# A nanobody against Pasteurella multocida thiol peroxidase

The target is thiol peroxidase from Pasteurella multocida, an enzyme that reduces peroxides. The site is made mostly of loops, with a little strand and helix, and offers small nonpolar surfaces alongside a lysine.

Target sequence: MSKITLAGTEIEVSGVFPQVGDVVTDFTTVSAKLEDTTLANFAGKRKILNIFPSIDTGICATSVRKFNEQAAKLANTAVLCLSTDLPFAQARFCGAEGLENVFTVSTFRNKDVHKQLGVDIVEGPLAGLTARAVIVLDENNRVLHSELVPEIKQEPNYDAALAVL

Starting nanobody, 121 residues: EVQLVESGGGVVQPGGSLRLSCAASGFTFNDYEMSWVRQAPGKGPEWVSSILPGINYALYADSVKGRFTISRDNSKNTLYLQMNSLRPEDTALYYCARDKFLGPPGDFEYSSQGTLVTVSS

Predicted complex (target, then binder):
């Protein structure tokens, strides 16, 4: 159980957000090709989980662009952009922005992932969406960095996430 | 061309009310988060209120909750701020802004020039 804010108003987030040293249990999302995707599909790679309420929010667009740019410079690392948006919307955004170095993954078919990752918003107008978070995993899905962003309208700390890679 | 033109400022006694308007043009008004921001003399900008696109859900700074009401009329492309129970500390230049959807405070795409609200005896 965690609390974040939406423009200063407290809202509750369900689940337990992973901490550095934890091993994240695999989960299923849906790729832009409408195929089931798991962390095992990226076995042997480090992973950045870039988690946001929706691809339509201004901060998520910035985060995807920044991690897309950095992905080309990172050895053996996959960037997974996770949201509840339908894969079609994720693909349209990435196509329109020319973003080819990130993998979009949708929770629309398996929203239990939100609680599993401790990012499930359970109250207010954004209920059912995820909180904003960045989780960096090593090759064995052990957490190297995790940030549950305390205010929905704040950017995550990109430098801190990248520094552990 | 995106334009935001506000009106409705003035001088009012403590406890009084004012309604600010912000006429928008050059974009599809209902698709955007809209915000009111104020700047008191000698101070930095302070976010006051926002209204989310599509669902018209309103967000308020703690300092104005219960006293101010943000609204929009999509048929007139106009944003409003109804200010009730005004206090001297509400004295500021008020301006409206087209915001990024759930974007960080102060990171506006476009803003208006501002209308002065003075609350004094």
């Amino acid at each position: 159980m965690s609390k974040i804010t939406l423009a200063g108003t407290e809202i509750e987030v369900s689940g337990v957000f992973p901490q550095v040293g934890d091993v994240v249990t695999d989960f299923t999302t849906v790729s832009a090709k409408l195929e089931d995707t798991t962390l095992a599909n990226f076995a042997g790679k480090r992973k950045i989980l870039n988690i946001f309420p929706s691809i339509d929010t201004g901060i998520c667009a910035t985060s995807v662009r920044k991690f897309n740019e950095q992905a080309a410079k990172l050895a053996n690392t996959a960037v997974l952009c996770l949201s509840t948006d339908l894969p079609f919307a994720q693909a349209r955004f990435c196509g329109a922005e020319g973003l080819e170095n990130v993998f979009t993954v949708s929770t629309f078919r398996n929203k239990d992932v939100h609680k599993q990752l401790g990012v499930d918003i359970v109250e207010g107008p954004l209920a059912g969406l995820t909180a904003r978070a960045v989780i960096v995993l090593d090759e064995n899905n052990r957490v190297l960095h995790s940030e549950l962003v305390p205010e929905i309208k704040q950017e995550p700390n990109y430098d801190a996430a990248l520094a552990v890679l | 061309e995106v334009q935001l033109v506000e009106s409705g400022g003035g001088v009012v006694q403590p406890g009084g009310s004012l309604r600010l308007s912000c006429a928008a043009s050059g974009f599809t008004f209902n698709d955007y988060e809209m915000s009111w921001v104020r700047q008191a003399p000698g101070k930095g900008p302070e976010w006051v209120s926002s209204i989310l696109p599509g669902i018209n859900y309103a967000l308020y700074a703690d300092s104005v909750k219960g006293r101010f009401t943000i609204s929009r009329d999509n048929s007139k492309n106009t944003l409003y701020l109804q200010m009730n129970s005004l206090r001297p500390e509400d004295t500021a230049l008020y301006y409206c802004a087209r915001d990024k959807f759930l974007g960080p405070p102060g990171d506006f795409e476009y803003s208006s020039q501002g209308t002065l609200v003075t609350v004094s005896s």

Numbering is sequential along each chain and follows no antibody scheme. All structures and outcomes here are computed, so even the plausible effects on binding remain unmeasured.

At the start, the binder's CDR3 loop lays F101 against target D56 and T57, L102 against T57 and L126, and P104 against I59. Backbone hydrogen bonds join binder F101 to target G58 and binder G103 to target K153, which also forms a salt bridge with binder E33. Elsewhere, binder Y57 rests on target P125, W47 on A7, and L59 on L6 and A7, while binder K65 hydrogen-bonds to target T9. Each step alters the working design, the best so far, and is judged against it.

## 1. F101I, L102M, G103E

These changes replace the CDR3 residues that hold target D56 to G58, L126 and K153. Carrying all three, the binder is predicted to attach far less firmly, and they are dropped.

No reliable pose emerges. Losing the aromatic ring could matter, as could putting a charged side chain in place of glycine, but the effects cannot be separated.

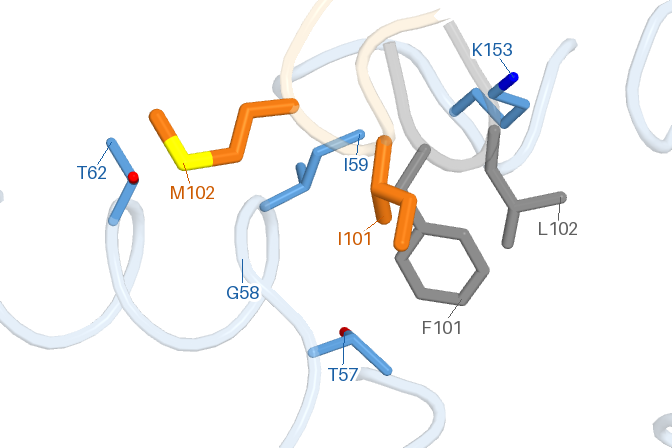
L102M and F101I near target T57, G58 and I59, with the old binder overlaid on the new pose, old side chains in gray, new ones in orange and target residues in blue. In every panel, a dashed line is a polar contact in that particular model; the description keeps to bonds found in a majority of the models.

## 2. D31N

Binder D31, in CDR1, has no lasting contact with the target, and asparagine removes its charge. For predicted binding, D31N is about neutral, so the working design stands.

N31 also stays clear of the target. A salt bridge appears between binder D99 and target K153, without evident benefit.

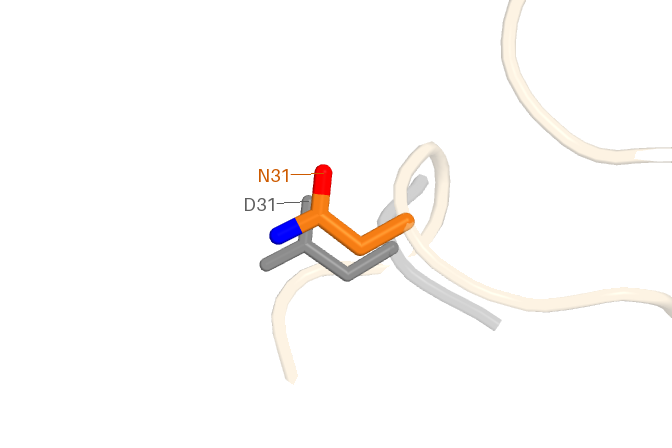
D31N, with no target residue near enough to draw.

## 3. P105W

Binder P105, in CDR3, only grazes target K153, and here becomes tryptophan. P105W gives a worse binder in the prediction and is set aside.

The model no longer places the binder with confidence. The large, rigid indole may be hard to accommodate beside the lysine.

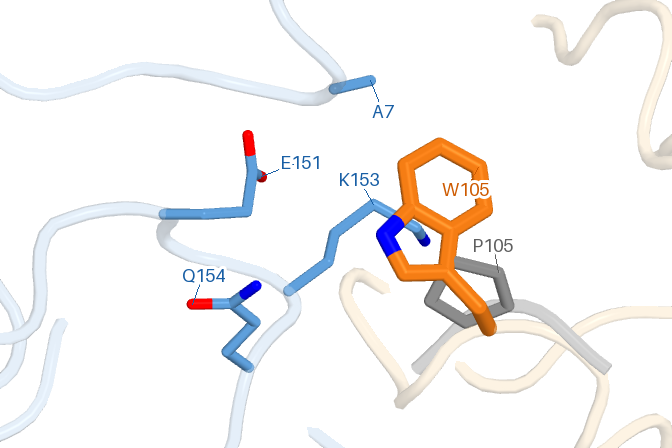
P105W with target A7, E151, K153 and Q154.

## 4. N30F, D31N, P105L

Binder N30 and D31 make no steady contact, while P105 brushes target K153. Under these three changes, the computed affinity moves upward, and the variant becomes the working design.

F30 and N31 remain off the target, but L105 now lies against K153. Leucine is a reasonable partner for the hydrocarbon stem of a lysine, although a new contact does not establish which change brings the gain.

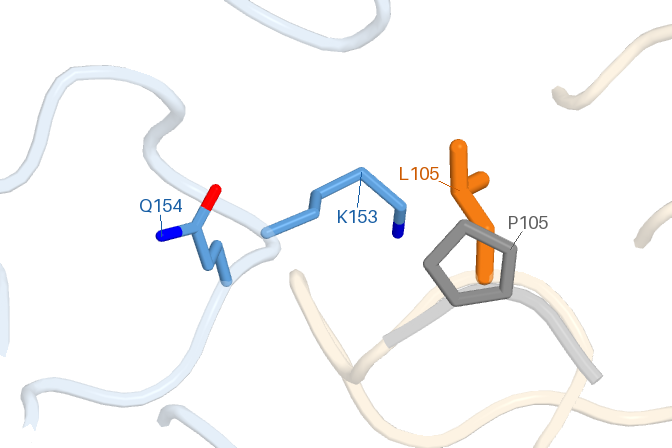
P105L beside target K153 and Q154.

## 5. Y57I, G103Y, P104Q

Binder Y57, in CDR2, rests on target P125; in CDR3, G103 bonds to target K153 and P104 covers I59. The modelled effect of replacing them is strongly unfavorable for binding, and none is kept.

There is no dependable pose to inspect. Adjacent glycine and proline residues often shape a tight turn, so CDR3 may be distorted, though losing the tyrosine could also contribute.

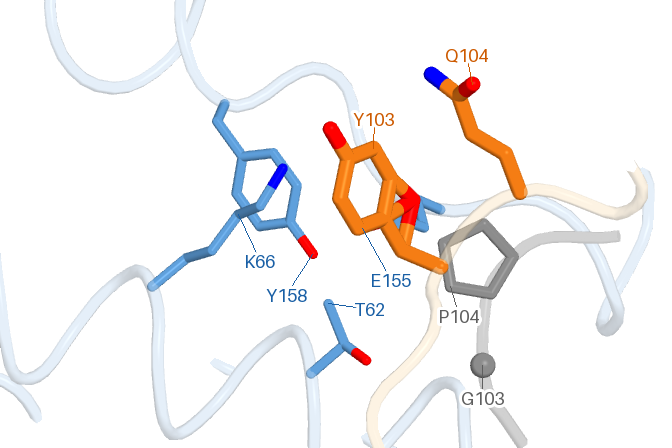
G103Y and P104Q near target T62, K66, E155 and Y158, with the old binder overlaid on the new pose.

## 6. F30S, N31D, K100E

Of these binder residues only K100, in CDR3, makes steady contact, leaning on target G58. In this variant, predicted recognition of the target about equals that of the working design, which stays.

E100 still leans on G58, and S30 and D31 stay off the target. Binder L102 gains contact with target I152, while F101 loses its backbone bond to G58. Tolerance of the reversal suggests that charge at position 100 matters little.

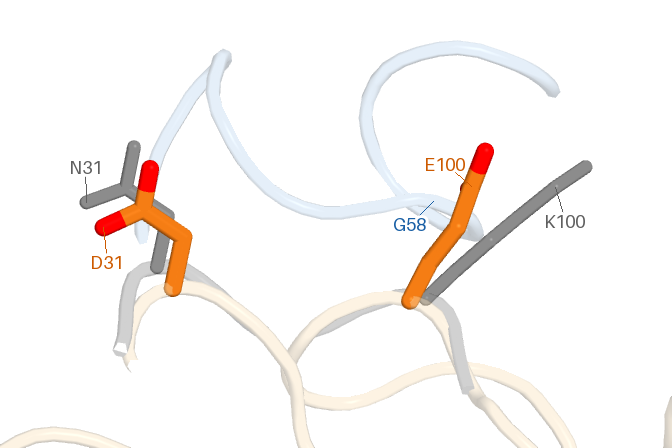
K100E and N31D, shown with target G58.

## 7. T28F, F30D, G106F

Binder T28 and F30 lie in CDR1 and G106 in CDR3, none in steady touch with the target. With these changes, the binder is expected to hold on far less firmly, so they are discarded.

Its placement becomes uncertain, and the old contacts offer no explanation. An effect on loop shape is possible, but cannot be assigned to any one change.

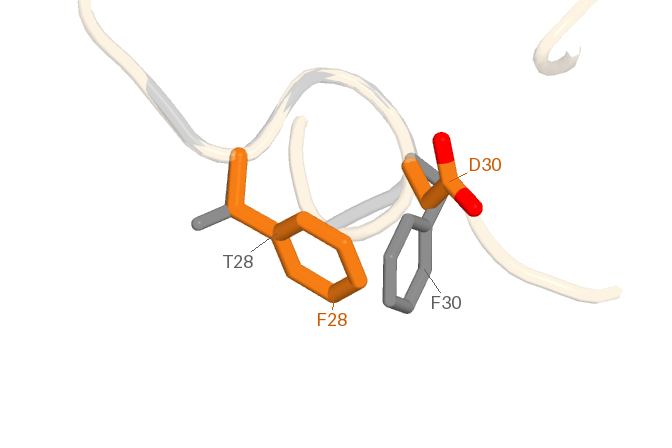
T28F and F30D, with the old binder overlaid on the new pose and no target residue close enough to show.

## 8. L59V, F101Q, L102Q

Binder L59, just past CDR2, covers target L6 and A7, while F101 and L102 cover target D56, T57 and L126. For modelled binding, the combination is severely detrimental and is not retained.

No convincing complex forms in the model. Glutamines are costly to bury without hydrogen-bond partners, and valine has less reach than leucine, so both patches may suffer.

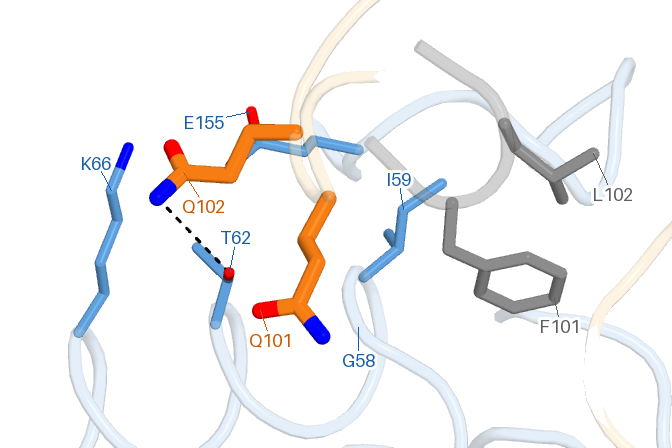
L102Q and F101Q near target G58, I59 and T62, with the old binder overlaid on the new pose.

## 9. K100Y

Binder K100, lying against target G58, now becomes aromatic. K100Y brings essentially no change in predicted binding, and lysine stays.

Y100 merely skims target K153. With lysine, glutamate and tyrosine all tolerated, this side chain seems to contribute little.

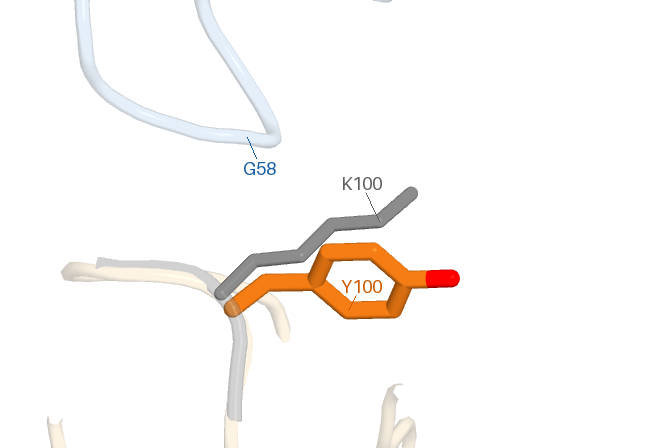
K100Y beside target G58.

## 10. G106L

Binder G106 follows the contacting stretch of CDR3 and has no stable contact of its own. Under G106L, the predicted affinity rises, and the change joins the working design.

L106 does not engage the target either, and binder K100 eases away from target G58, so the contacts do not explain the gain. Leucine may restrict the loop's freedom in a useful way.

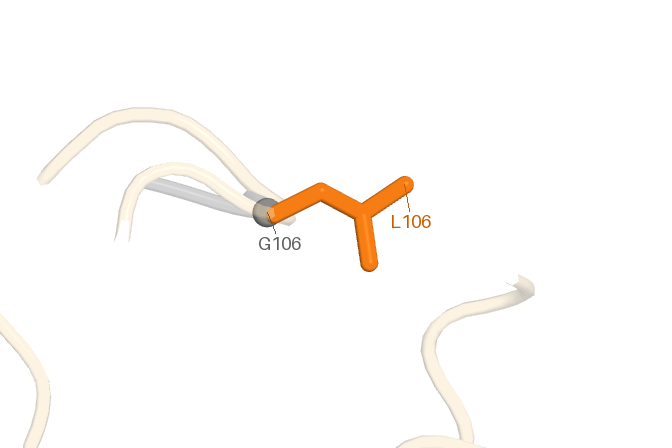
G106L, with no target residue within drawing distance.

## 11. F101N, G103I, L105E

Binder F101 holds target D56 to G58, while G103 and L105 both meet target K153. The computed effect of these changes on binding is highly unfavorable, and the working design is unchanged.

The pose is too uncertain to read. Glutamate might in principle pair with the lysine, but any such benefit seems outweighed, perhaps by the missing ring or by a branched side chain at position 103.

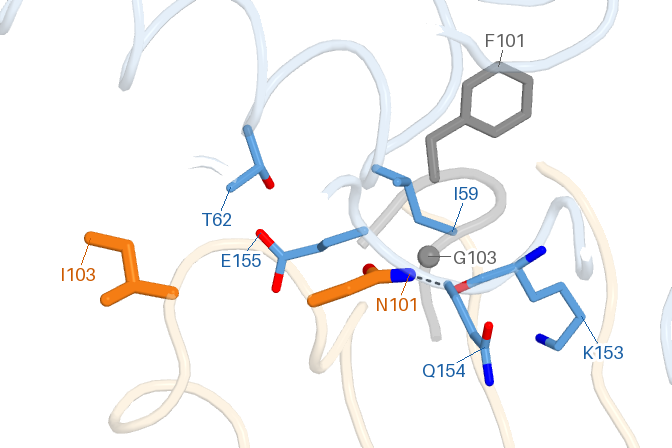
F101N and G103I near target I59, T62 and K153, with the old binder overlaid on the new pose.

## 12. T28F, F29I, A58P

Binder T28 and F29 in CDR1, and A58 at the end of CDR2, have no persistent target contacts. In this variant, modelled recognition improves over the working design, and all three changes are carried forward.

The new side chains also stay off the target, but binder L52 now settles against target P125. Proline may stiffen CDR2, or the CDR1 changes may shift the neighboring loops; the credit belongs to the set.

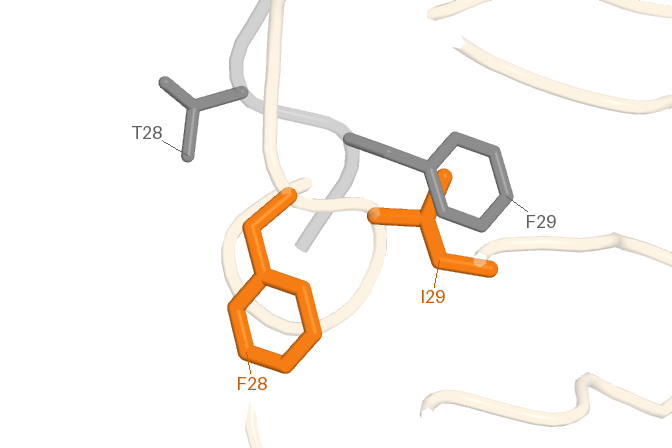
T28F and F29I, with no target residue near enough to appear.

## 13. L105P

Binder L105, which lies along target K153, returns to the original proline. Carrying L105P, the binder is predicted to attach about as firmly, and leucine is retained.

Proline hardly reaches K153, and binder G103 loses its hydrogen bond to that lysine. Neither that bond nor the leucine contact appears essential here, which cautions against crediting step 4 to leucine alone.

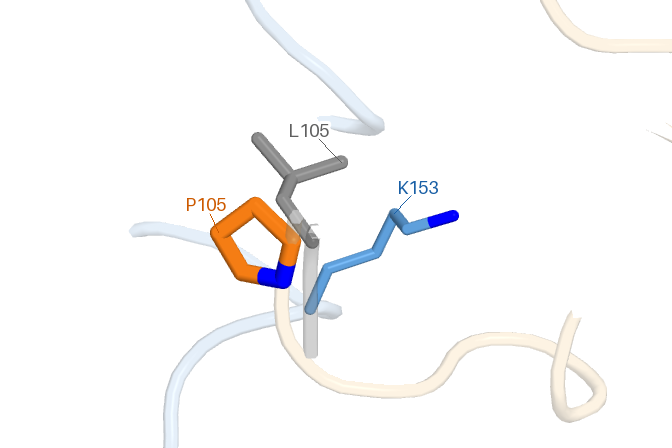
L105P beside target K153.

## 14. L106G

Binder L106, without a steady target partner, reverts to glycine. For predicted binding, L106G is probably detrimental, so leucine stays.

G106 makes no lasting contact either, but binder L52 comes away from target P125. Together with step 10, this suggests that leucine supports the interface indirectly.

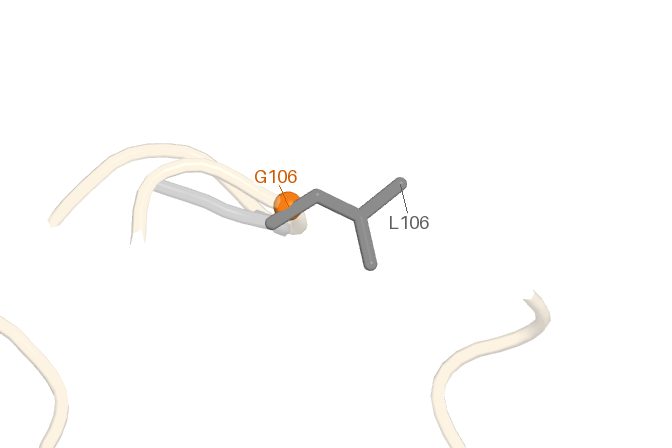
L106G, with no target residue close enough to include.

## 15. G103D

Binder G103 bonds through its backbone to target K153, and here acquires an acidic side chain. G103D makes a worse binder by the computation and is dropped.

D103 keeps that bond and adds another to the backbone of target G58. Binder F101, however, loses its hold on target D56, T57 and G58 and moves to L126, while binder L102 picks up target P53. The new hydrogen bond apparently does not repay the displacement of F101.

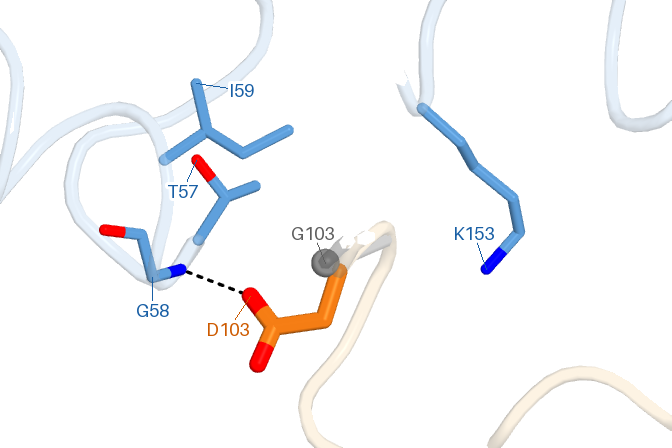
G103D among target T57, G58, I59 and K153.

## 16. G54F

Binder G54 sits in CDR2 with no regular target contact. Under G54F, the expected affinity hardly moves, and glycine is kept.

The ring finds no steady partner, and binder F101 loses contact with target D56. Added bulk here seems to offer nothing.

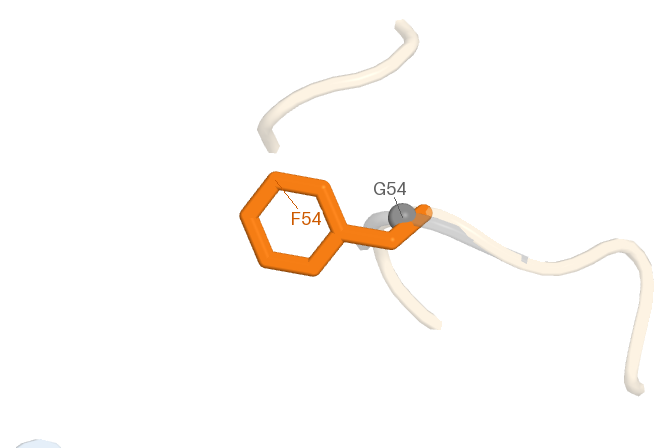
G54F, with no target residue near enough to show.

## 17. L59V, K100S, L102Q

Binder L59 covers target L6 and A7, K100 only brushes G58, and L102 by now nestles among target T57, L126 and I152. The predicted effect of the three changes is very unfavorable for binding, and they are rejected.

No trustworthy pose results. Position 100 has been tolerant, so suspicion falls on L59V and L102Q, both shared with step 8. This time F101 is intact, suggesting that at least one of the leucines matters in its own right.

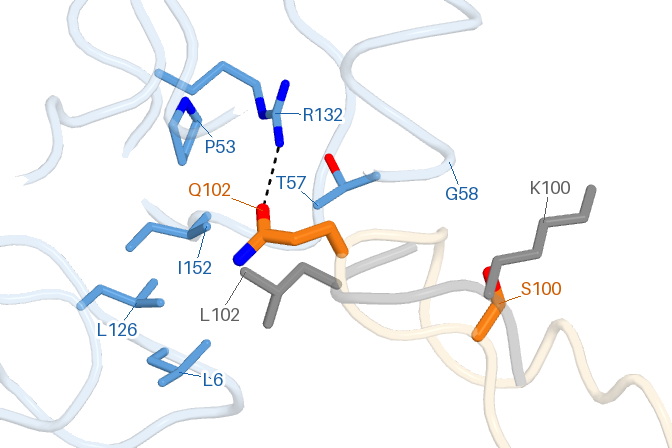
L102Q and K100S with target residues including T57, G58, L126 and I152.

## 18. F101T

Binder F101 lies over target D56 and T57 and bonds backbone to backbone with G58. In the F101T variant, computed recognition is probably poorer than in the working design, so phenylalanine remains.

T101 preserves the backbone bond and the T57 contact but no longer reaches D56. The smaller side chain presumably covers too little of this surface.

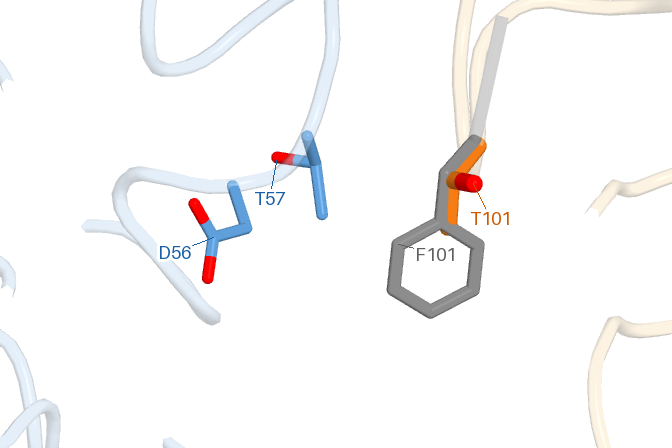
F101T beside target D56 and T57.

## The resulting design

The best design is the one from step 12, carrying T28F, F29I, N30F, D31N, A58P, P105L and G106L. It is predicted to bind far better than the start, with moderate confidence in the modelled interface.

Final sequence: EVQLVESGGGVVQPGGSLRLSCAASGFFIFNYEMSWVRQAPGKGPEWVSSILPGINYPLYADSVKGRFTISRDNSKNTLYLQMNSLRPEDTALYYCARDKFLGPLLDFEYSSQGTLVTVSS

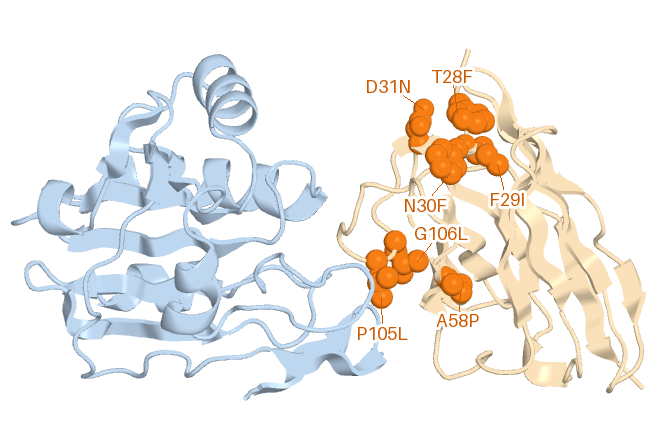
The whole final complex, with the target in pale blue, the binder in pale orange and side chains that differ from the start as orange spheres.

## What this target wants

The predictions favor a nonpolar CDR3 tip: phenylalanine at binder position 101 over target D56 and T57, with its backbone bonded to G58; leucine at 102 among target T57, L126 and I152; glycine at 103; and proline at 104 against target I59. Single changes support the choices at 103 and, less surely, 101, whereas 102 and 104 are varied only in combinations.

Around that tip, the favored design pairs binder E33 with target K153, sets binder L52 and Y57 on target P125, and covers the target's L6 and A7 patch with binder W47 and L59. Binder position 105 accepts leucine or proline, and position 100 is permissive. Residues outside the contact surface count too, most clearly leucine at 106.

The predictions argue against tryptophan at 105, aspartate at 103 and probably a small side chain at 101, and against combinations that make the tip polar or replace its glycine with something bulky.